The target was a DUF6998 domain-containing protein from Atopobiaceae, possibly one domain of a longer chain. Its binding site combined a largely hydrophobic helical surface with neighbouring strands and polar loops.

Target sequence: MYELTGRLEKMYPGRHFTPDGHLVGSIGEVFAAERYGISLFRADYETHDGKAPDGRLVQIKATQRRAIAISSEPDYLLVLSIDDRGQLAEVYNGPGRPAWQLVSGRKRPKTGQYQVSLARLRRLNEDVLPEERIPPVA

Starting binder, an 84-residue miniprotein: QQYQGLPEESQLPKYLQEKLRRIFREFEERAQEAMKEFPGNEEMRELLKQVEEAMKRGDFREQHRGFVQFNKALREAEAEAAAQ

Predicted complex (target, then binder):
């Protein structure tokens, strides 16, 4: 698989293989399971990544970059940034609808993936009420 | 809310420990492939060495730190190559 990825990059100059997105997301899920008590689903066709102890369904996004992608409205959304030292920070912790409303008026991208900047999510997070947040357990 | 990083191994249930070990093994394999594309990149080589040493110690926090820095160095190397 890796040899094929390198060959594709030579065939399509300017496109770069970035192997970190899948693994970064997986690290975010492990962190969220421990810190927030989220029980992770095993099936990859679930809309949500897991369930909080109180039953809330949560989509988890973790990134080293400046934006995340969403494809549909989750019940609850947890977005974590990861800095250059591996430290994590909450960018958004709350209901999914306000975050989805940032993008739902746009023309649908070919991929179905709408980009949302972390800066916009941080501003939106300021409006989340304390009872709307998924509380940490650890 | 800001966190220091991944929990220590002893703070994680066994199934999450096993999941993290699989994640970092996969990272090591992909990083070794990236080193074939950028064999002269000393920063990437040193970072991968640091991750591998952390893997031997079972130090998840240091594995993750090196993972993050390696990914940044790789993106920079790819951007430099694309500019040529």
């Amino acid at each position: 698989m890796y040899e094929l990825t390198g060959r594709l990059e030579k065939m399509y100059p300017g496109r770069h293989f970035t192997p970190d997105g899948h693994l970064v997301g997986s690290i975010g899920e492990v962190f969220a399971a421990e810190r927030y008590g989220i029980s992770l689903f095993r099936a990859d066709y679930e809309t949500h990544d897991g369930k909080a102890p109180d039953g809330r369904l949560v989509q988890i996004k973790a990134t080293q970059r400046r934006a995340i992608a969403i494809s549909s409205e989750p019940d609850y959304l947890l977005v974590l940034s990861i800095d250059d030292r591996g430290q994590l920070a909450e960018v958004y912790n709350g209901p999914g609808r306000p975050a989805w409303q940032l993008v739902s008026g746009r023309k649908r991208p070919k991929t179905g993936q709408y980009q949302v900047s972390l800066a916009r999510l941080r501003r939106l997070n300021e409006d989340v009420l304390p009872e709307e947040r998924i509380p940490p357990v650890a | 809310q800001q966190y220091q990083g991944l929990p220590e191994e002893s703070q994680l249930p066994k199934y999450l420990q096993e999941k993290l070990r699989r994640i970092f093994r996969e990272f090591e394999e992909r990083a070794q492939e990236a080193m074939k594309e950028f064999p002269g990149n000393e920063e990437m080589r040193e970072l991968l060495k640091q991750v591998e040493e952390a893997m031997k110690r079972g130090d998840f926090r240091e594995q993750h730190r090196g993972f993050v820095q390696f990914n940044k160095a790789l993106r920079e190397a790819e951007a430099e190559a694309a500019a040529q």

The binder laid its N-terminal loop near target Phe31 and Glu34, and its first helix along target Leu23, Ile27 and Val30. Its third helix reached from target Asp20 to the turn around Asp84. Each mutant was built from, and compared with, the best design so far, called the reference. All structures here were computed, and every rise, fall or lack of change in affinity was an estimate rather than a measurement.

## Mutant 1: Gln4 to Leu

Swapping Gln4 to Leu raised predicted affinity. In the binder's N-terminal loop, glutamine had only grazed target Gly86 and Gln87. Leucine lay against target Phe31 and Arg35, and its backbone hydrogen-bonded to that of target Leu88. Anchoring the loop probably outweighed the lost contact between binder His64 and target Ile27. This mutant became the reference.

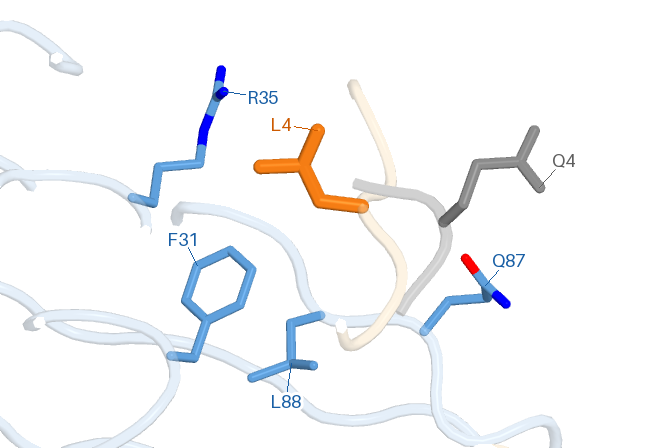
Gln4 to Leu near target Phe31, Arg35, Gln87 and Leu88, with the old side chain gray, the new one orange and target residues blue. The close-ups each come from a single predicted structure, whose polar contacts are dashed; the text counts only contacts that most of the models share.

## Mutant 2: Tyr3 to Ile and Arg30 to Leu

With Tyr3 to Ile and Arg30 to Leu together, predicted affinity fell sharply. In the loop, isoleucine kept tyrosine's contact with target Gln87 but not with Ala89. In the first helix, leucine touched target Pro19 but could not reproduce arginine's hydrogen bond to the target Thr18 backbone. Binder Leu74 also lost Thr18. Either swap could have been responsible.

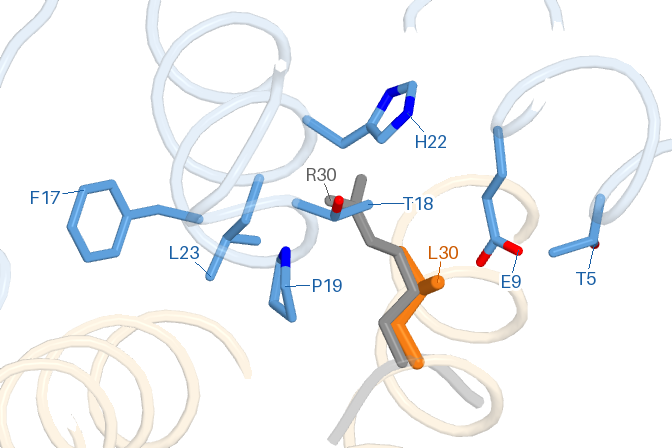
Arg30 to Leu, with target residues including Thr18, Pro19, His22 and Leu23.

## Mutant 3: Arg30 to Leu and Ala34 to Gly

Pairing Arg30 to Leu with Ala34 to Gly caused a large fall in predicted affinity. Leucine reached target Leu8 and Leu23, but the hydrogen bond to target Thr18 disappeared again. Binder Ala34 had made no stable contact, and glycine merely brushed the target's Leu4. The repeated loss cast suspicion on leucine at position 30, although glycine could also have loosened the first helix.

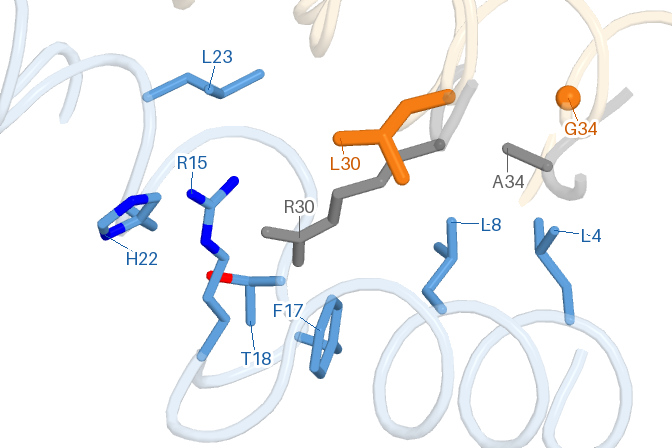
Arg30 to Leu and Ala34 to Gly, with target residues including Leu4, Leu8, Thr18 and Leu23.

## Mutant 4: Phe27 to His

Predicted affinity dropped steeply when Phe27 was swapped to His. This first-helix phenylalanine had rested against target Pro19. Histidine instead hydrogen-bonded to target His22 and touched Leu23, and the binder moved, with its Ile23 losing target Leu23 and Ile27. The larger, nonpolar ring may have been needed to keep the helix seated.

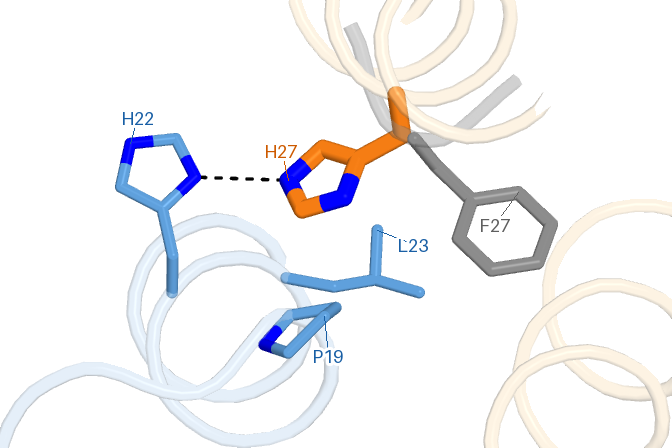
Phe27 to His beside target Pro19, His22 and Leu23.

## Mutant 5: Arg75 to Ser

Changing Arg75 to Ser lowered predicted affinity. From the third helix, arginine had formed a salt bridge with target Asp20 while lying against the like-charged target Arg65. Short, neutral serine lost the bridge and hardly reached Arg65. The attraction was apparently worth more than any relief from repulsion.

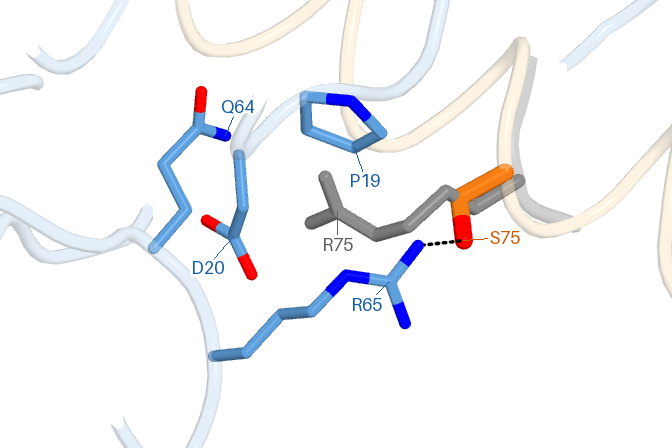
Arg75 to Ser near target Pro19, Asp20, Gln64 and Arg65.

## Mutant 6: Leu6 to Phe and Lys72 to Arg

The combination of Leu6 to Phe and Lys72 to Arg lifted predicted affinity. In the loop, leucine had touched target Phe31, whereas phenylalanine reached target Ile27 and Leu88. In the third helix, lysine's salt bridge to target Asp84 gave way to a glancing arginine contact, while binder Gln69 gained a hydrogen bond to the Asp84 backbone. Better filling of a hydrophobic patch was a plausible cause, but neither swap was tested alone. Both entered the reference.

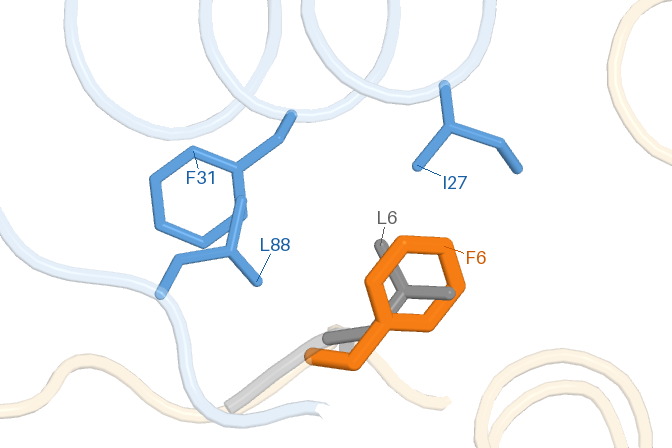
Leu6 to Phe among target Ile27, Phe31 and Leu88.

## Mutant 7: Leu16 to Val

Leu16 to Val brought predicted affinity down a long way. From the first helix, leucine had spanned target Val30 and Ala33, but valine reached only Val30. The binder settled differently, and its Lys19, Arg30 and Arg75 lost contacts. A shorter, beta-branched side chain probably suited both the gap and the helix less well.

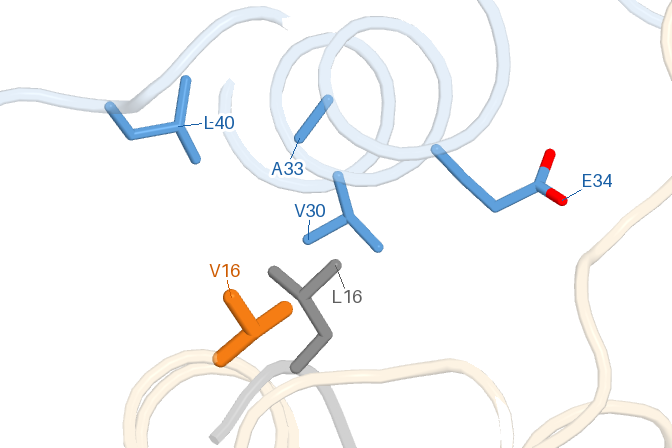
Leu16 to Val near target Val30, Ala33, Glu34 and Leu40.

## Mutant 8: Leu4 to Gly and Glu26 to Asn

Predicted affinity fell with Leu4 to Gly and Glu26 to Asn. Glycine kept the backbone hydrogen bond to target Leu88 but gave up leucine's contacts with target Phe31, Arg35 and Leu88. Binder Gln1 and Tyr3 lost contacts too. In the first helix, asparagine touched target Leu23 as glutamate had. The missing loop side chain seemed the likelier cause, though it was not isolated.

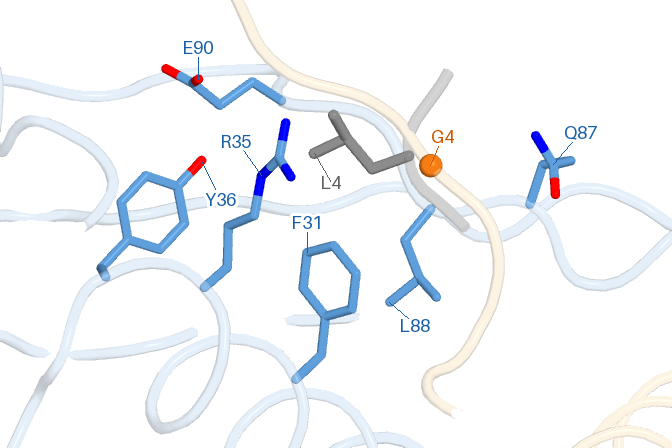
Leu4 to Gly, with target residues including Phe31, Arg35 and Leu88.

## Mutant 9: Arg30 to Glu

Arg30 to Glu left predicted affinity about level. In this reference, arginine lay against target Pro19, and glutamate traded that contact for a hydrogen bond to target His22. Since the charge could be reversed, the position evidently did not need to be positive. The reference kept arginine.

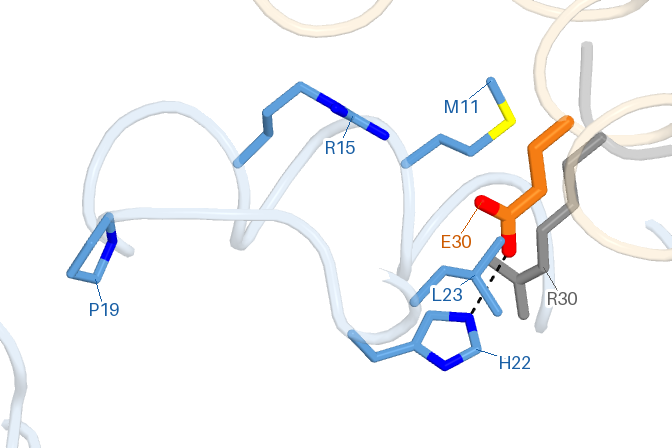
Arg30 to Glu, with target residues including Pro19, His22 and Leu23.

## Mutant 10: His64 to Leu

Predicted affinity rose on swapping His64 to Leu. This third-helix histidine had touched target Ile82 and Gly86 and hydrogen-bonded to the Gly86 backbone. Leucine gave up that bond and Ile82, stayed against Gly86 and reached target Ile27, while binder Phe6 gained target Phe31. A nonpolar side chain probably fitted this greasy neighbourhood better, even at the price of a hydrogen bond. The swap joined the reference.

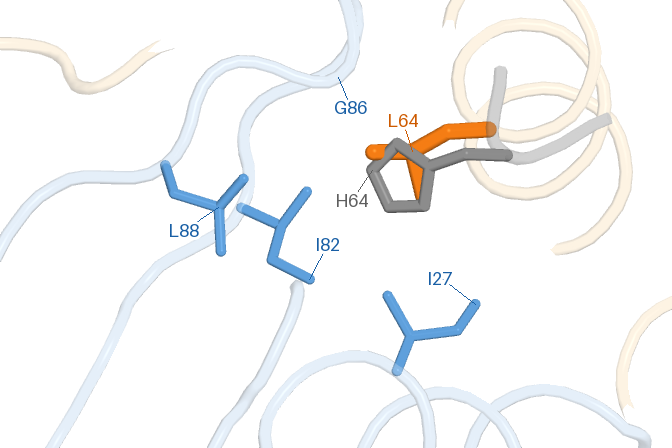
His64 to Leu among target Ile27, Ile82, Gly86 and Leu88.

## Mutant 11: Gln69 to Arg

Replacing Gln69 with Arg reduced predicted affinity. Both side chains hydrogen-bonded from the third helix to the backbone of target Asp84, so the contacts did not explain the fall.

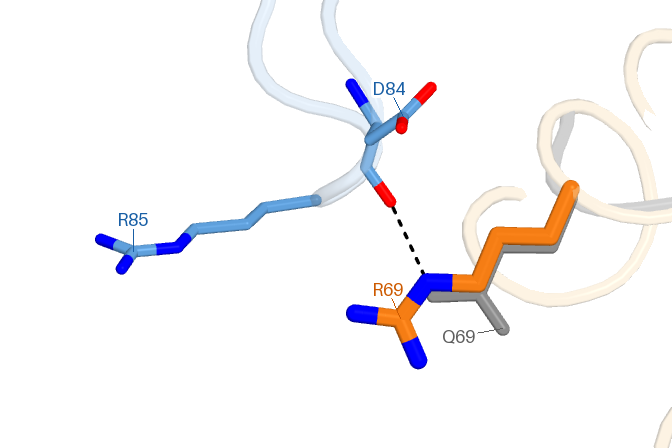
Gln69 to Arg beside target Asp84 and Arg85.

## Mutant 12: Tyr3 to Gly

Tyr3 to Gly made little difference to predicted affinity. Tyrosine had leaned on target Gln87, whereas glycine only skimmed target Gln87 and Leu88. The ring thus seemed dispensable, which pointed more toward position 30 as the problem in mutant 2. The swap was not kept.

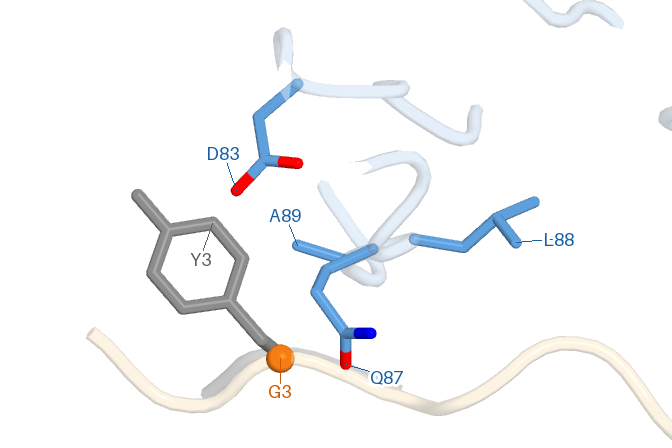
Tyr3 to Gly near target Asp83, Gln87, Leu88 and Ala89.

## Mutant 13: Arg30 to Glu

Tried in the newer reference, Arg30 to Glu again left predicted affinity essentially unchanged. Arginine's contact with target Pro19 was lost, and glutamate only brushed target His22 and Leu23. Neither that contact nor the earlier hydrogen bond to His22 appeared to matter much. Arginine stayed.

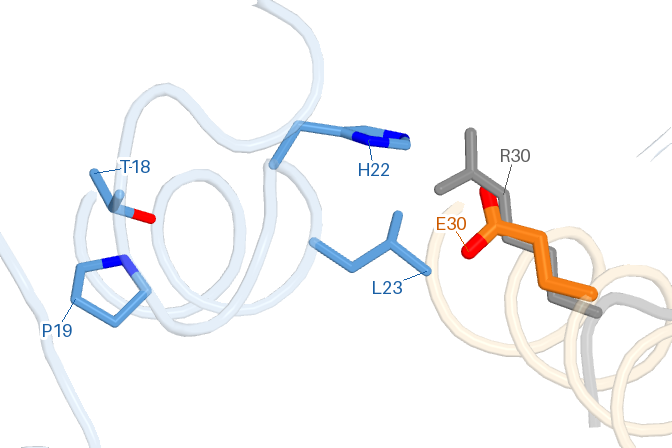
Arg30 to Glu near target Thr18, Pro19, His22 and Leu23.

## Mutant 14: Phe24 to His

A large fall in predicted affinity followed Phe24 to His. This first-helix phenylalanine had scarcely met target Ile27, and histidine made no lasting contact. Yet the binder repositioned, with its Phe6 losing target Ile27 and its Phe67 losing target Leu23 and Val24. Phe24 may have supported the binder's own core, holding other side chains in place.

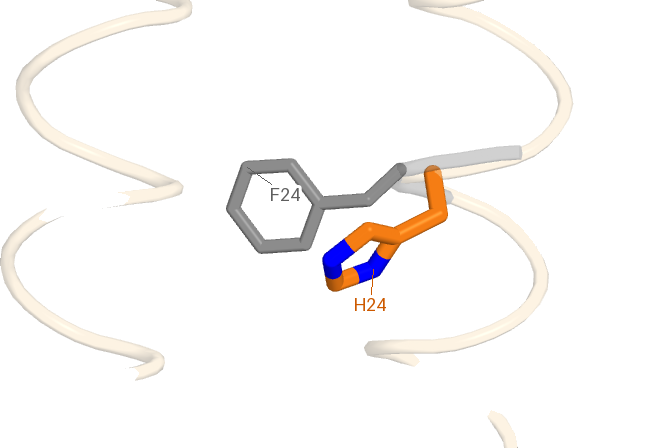
Phe24 to His, with the old binder laid onto the new pose and no target residue close enough to be drawn.

## Mutant 15: Leu4 to Gln

Returning Leu4 to Gln kept predicted affinity roughly steady. Unlike in the starting design, glutamine now lay against target Phe31 and Arg35, held the backbone bond to target Leu88 and added a hydrogen bond to Arg35. Perhaps the intervening swaps had helped seat the loop, so that filling this spot mattered more than being hydrophobic. Leucine remained in the reference.

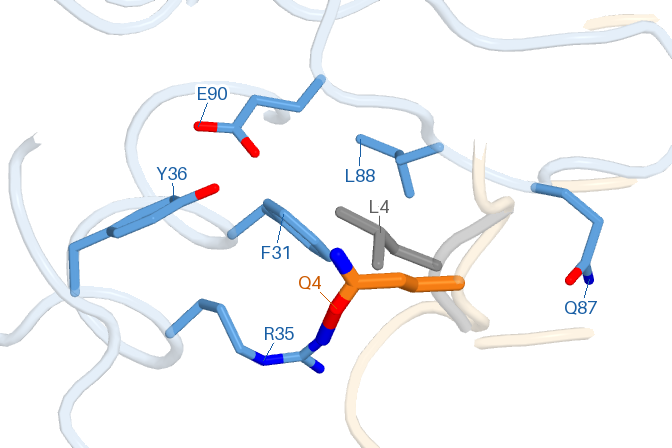
Leu4 to Gln, with target residues including Phe31, Arg35 and Leu88.

## Mutant 16: Lys19 to Trp

Lys19 to Trp sent predicted affinity sharply down. Lysine had lain against target Val30 from the first helix. The mutant could not be placed reliably on the target, so its contacts were unknown. A bulky, rigid ring may not have fitted where a flexible chain did.

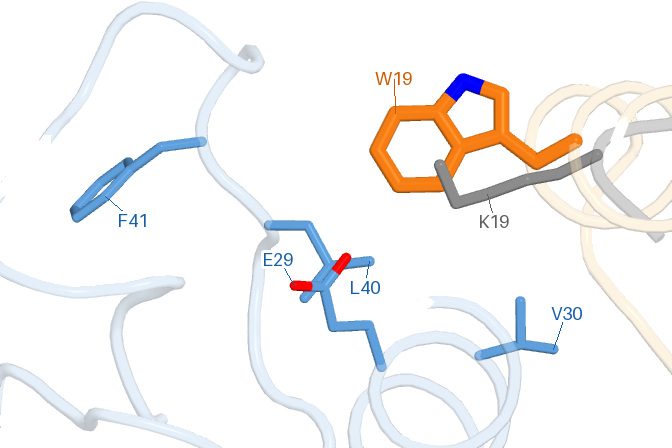
Lys19 to Trp near target Glu29, Val30, Leu40 and Phe41.

## Mutant 17: Gln1 to Asn and Phe27 to His

With Gln1 to Asn and Phe27 to His, predicted affinity fell heavily. The terminal glutamine had only grazed target Ala89 and Arg122, and asparagine made no stable contact. Histidine again left target Pro19 for His22 and Leu23, this time hydrogen-bonding to the Leu23 backbone. Binder Ile23, Glu26 and Phe67 lost contacts. Given mutant 4, histidine probably accounted for most of the fall.

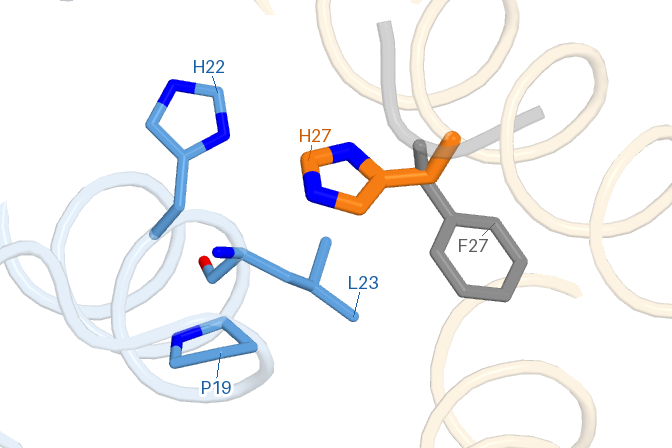
Phe27 to His beside target Pro19, His22 and Leu23.

## What the predictions favor

The best design was mutant 10, carrying Gln4 to Leu, Leu6 to Phe, His64 to Leu and Lys72 to Arg. Its interface was modelled with confidence, and its predicted affinity was far above that of the start.

Final sequence: QQYLGFPEESQLPKYLQEKLRRIFREFEERAQEAMKEFPGNEEMRELLKQVEEAMKRGDFREQLRGFVQFNRALREAEAEAAAQ

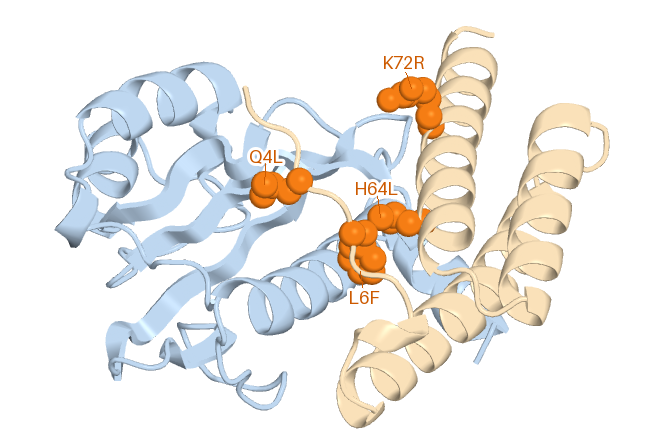
The final complex, with the target pale blue, the binder pale orange and side chains that differ from the start as orange spheres.

The predictions favored nonpolar cover over the target's helical surface. Binder Phe6, Ile23, Leu64 and Phe67 converged on target Ile27, Leu16 spanned target Val30 and Ala33, and Phe27 met target Pro19, with Phe24 probably supporting the fold. Binder position 4 suited a side chain long enough to reach target Phe31 and Arg35, with its backbone bonded to target Leu88.

Around this patch, the favored design used polar partners: Arg75 for target Asp20, Gln69 for the target Asp84 backbone, and Arg72, which formed a salt bridge with Asp84 in the final model. Binder position 3 tolerated glycine, and position 30 accepted either charge.

The predictions argued against histidine at binder positions 24 and 27, shortening Leu16 or Arg75, tryptophan at 19 and arginine at 69. Leucine at 30 and glycine at 4 were also suspect, though each was seen only alongside another swap.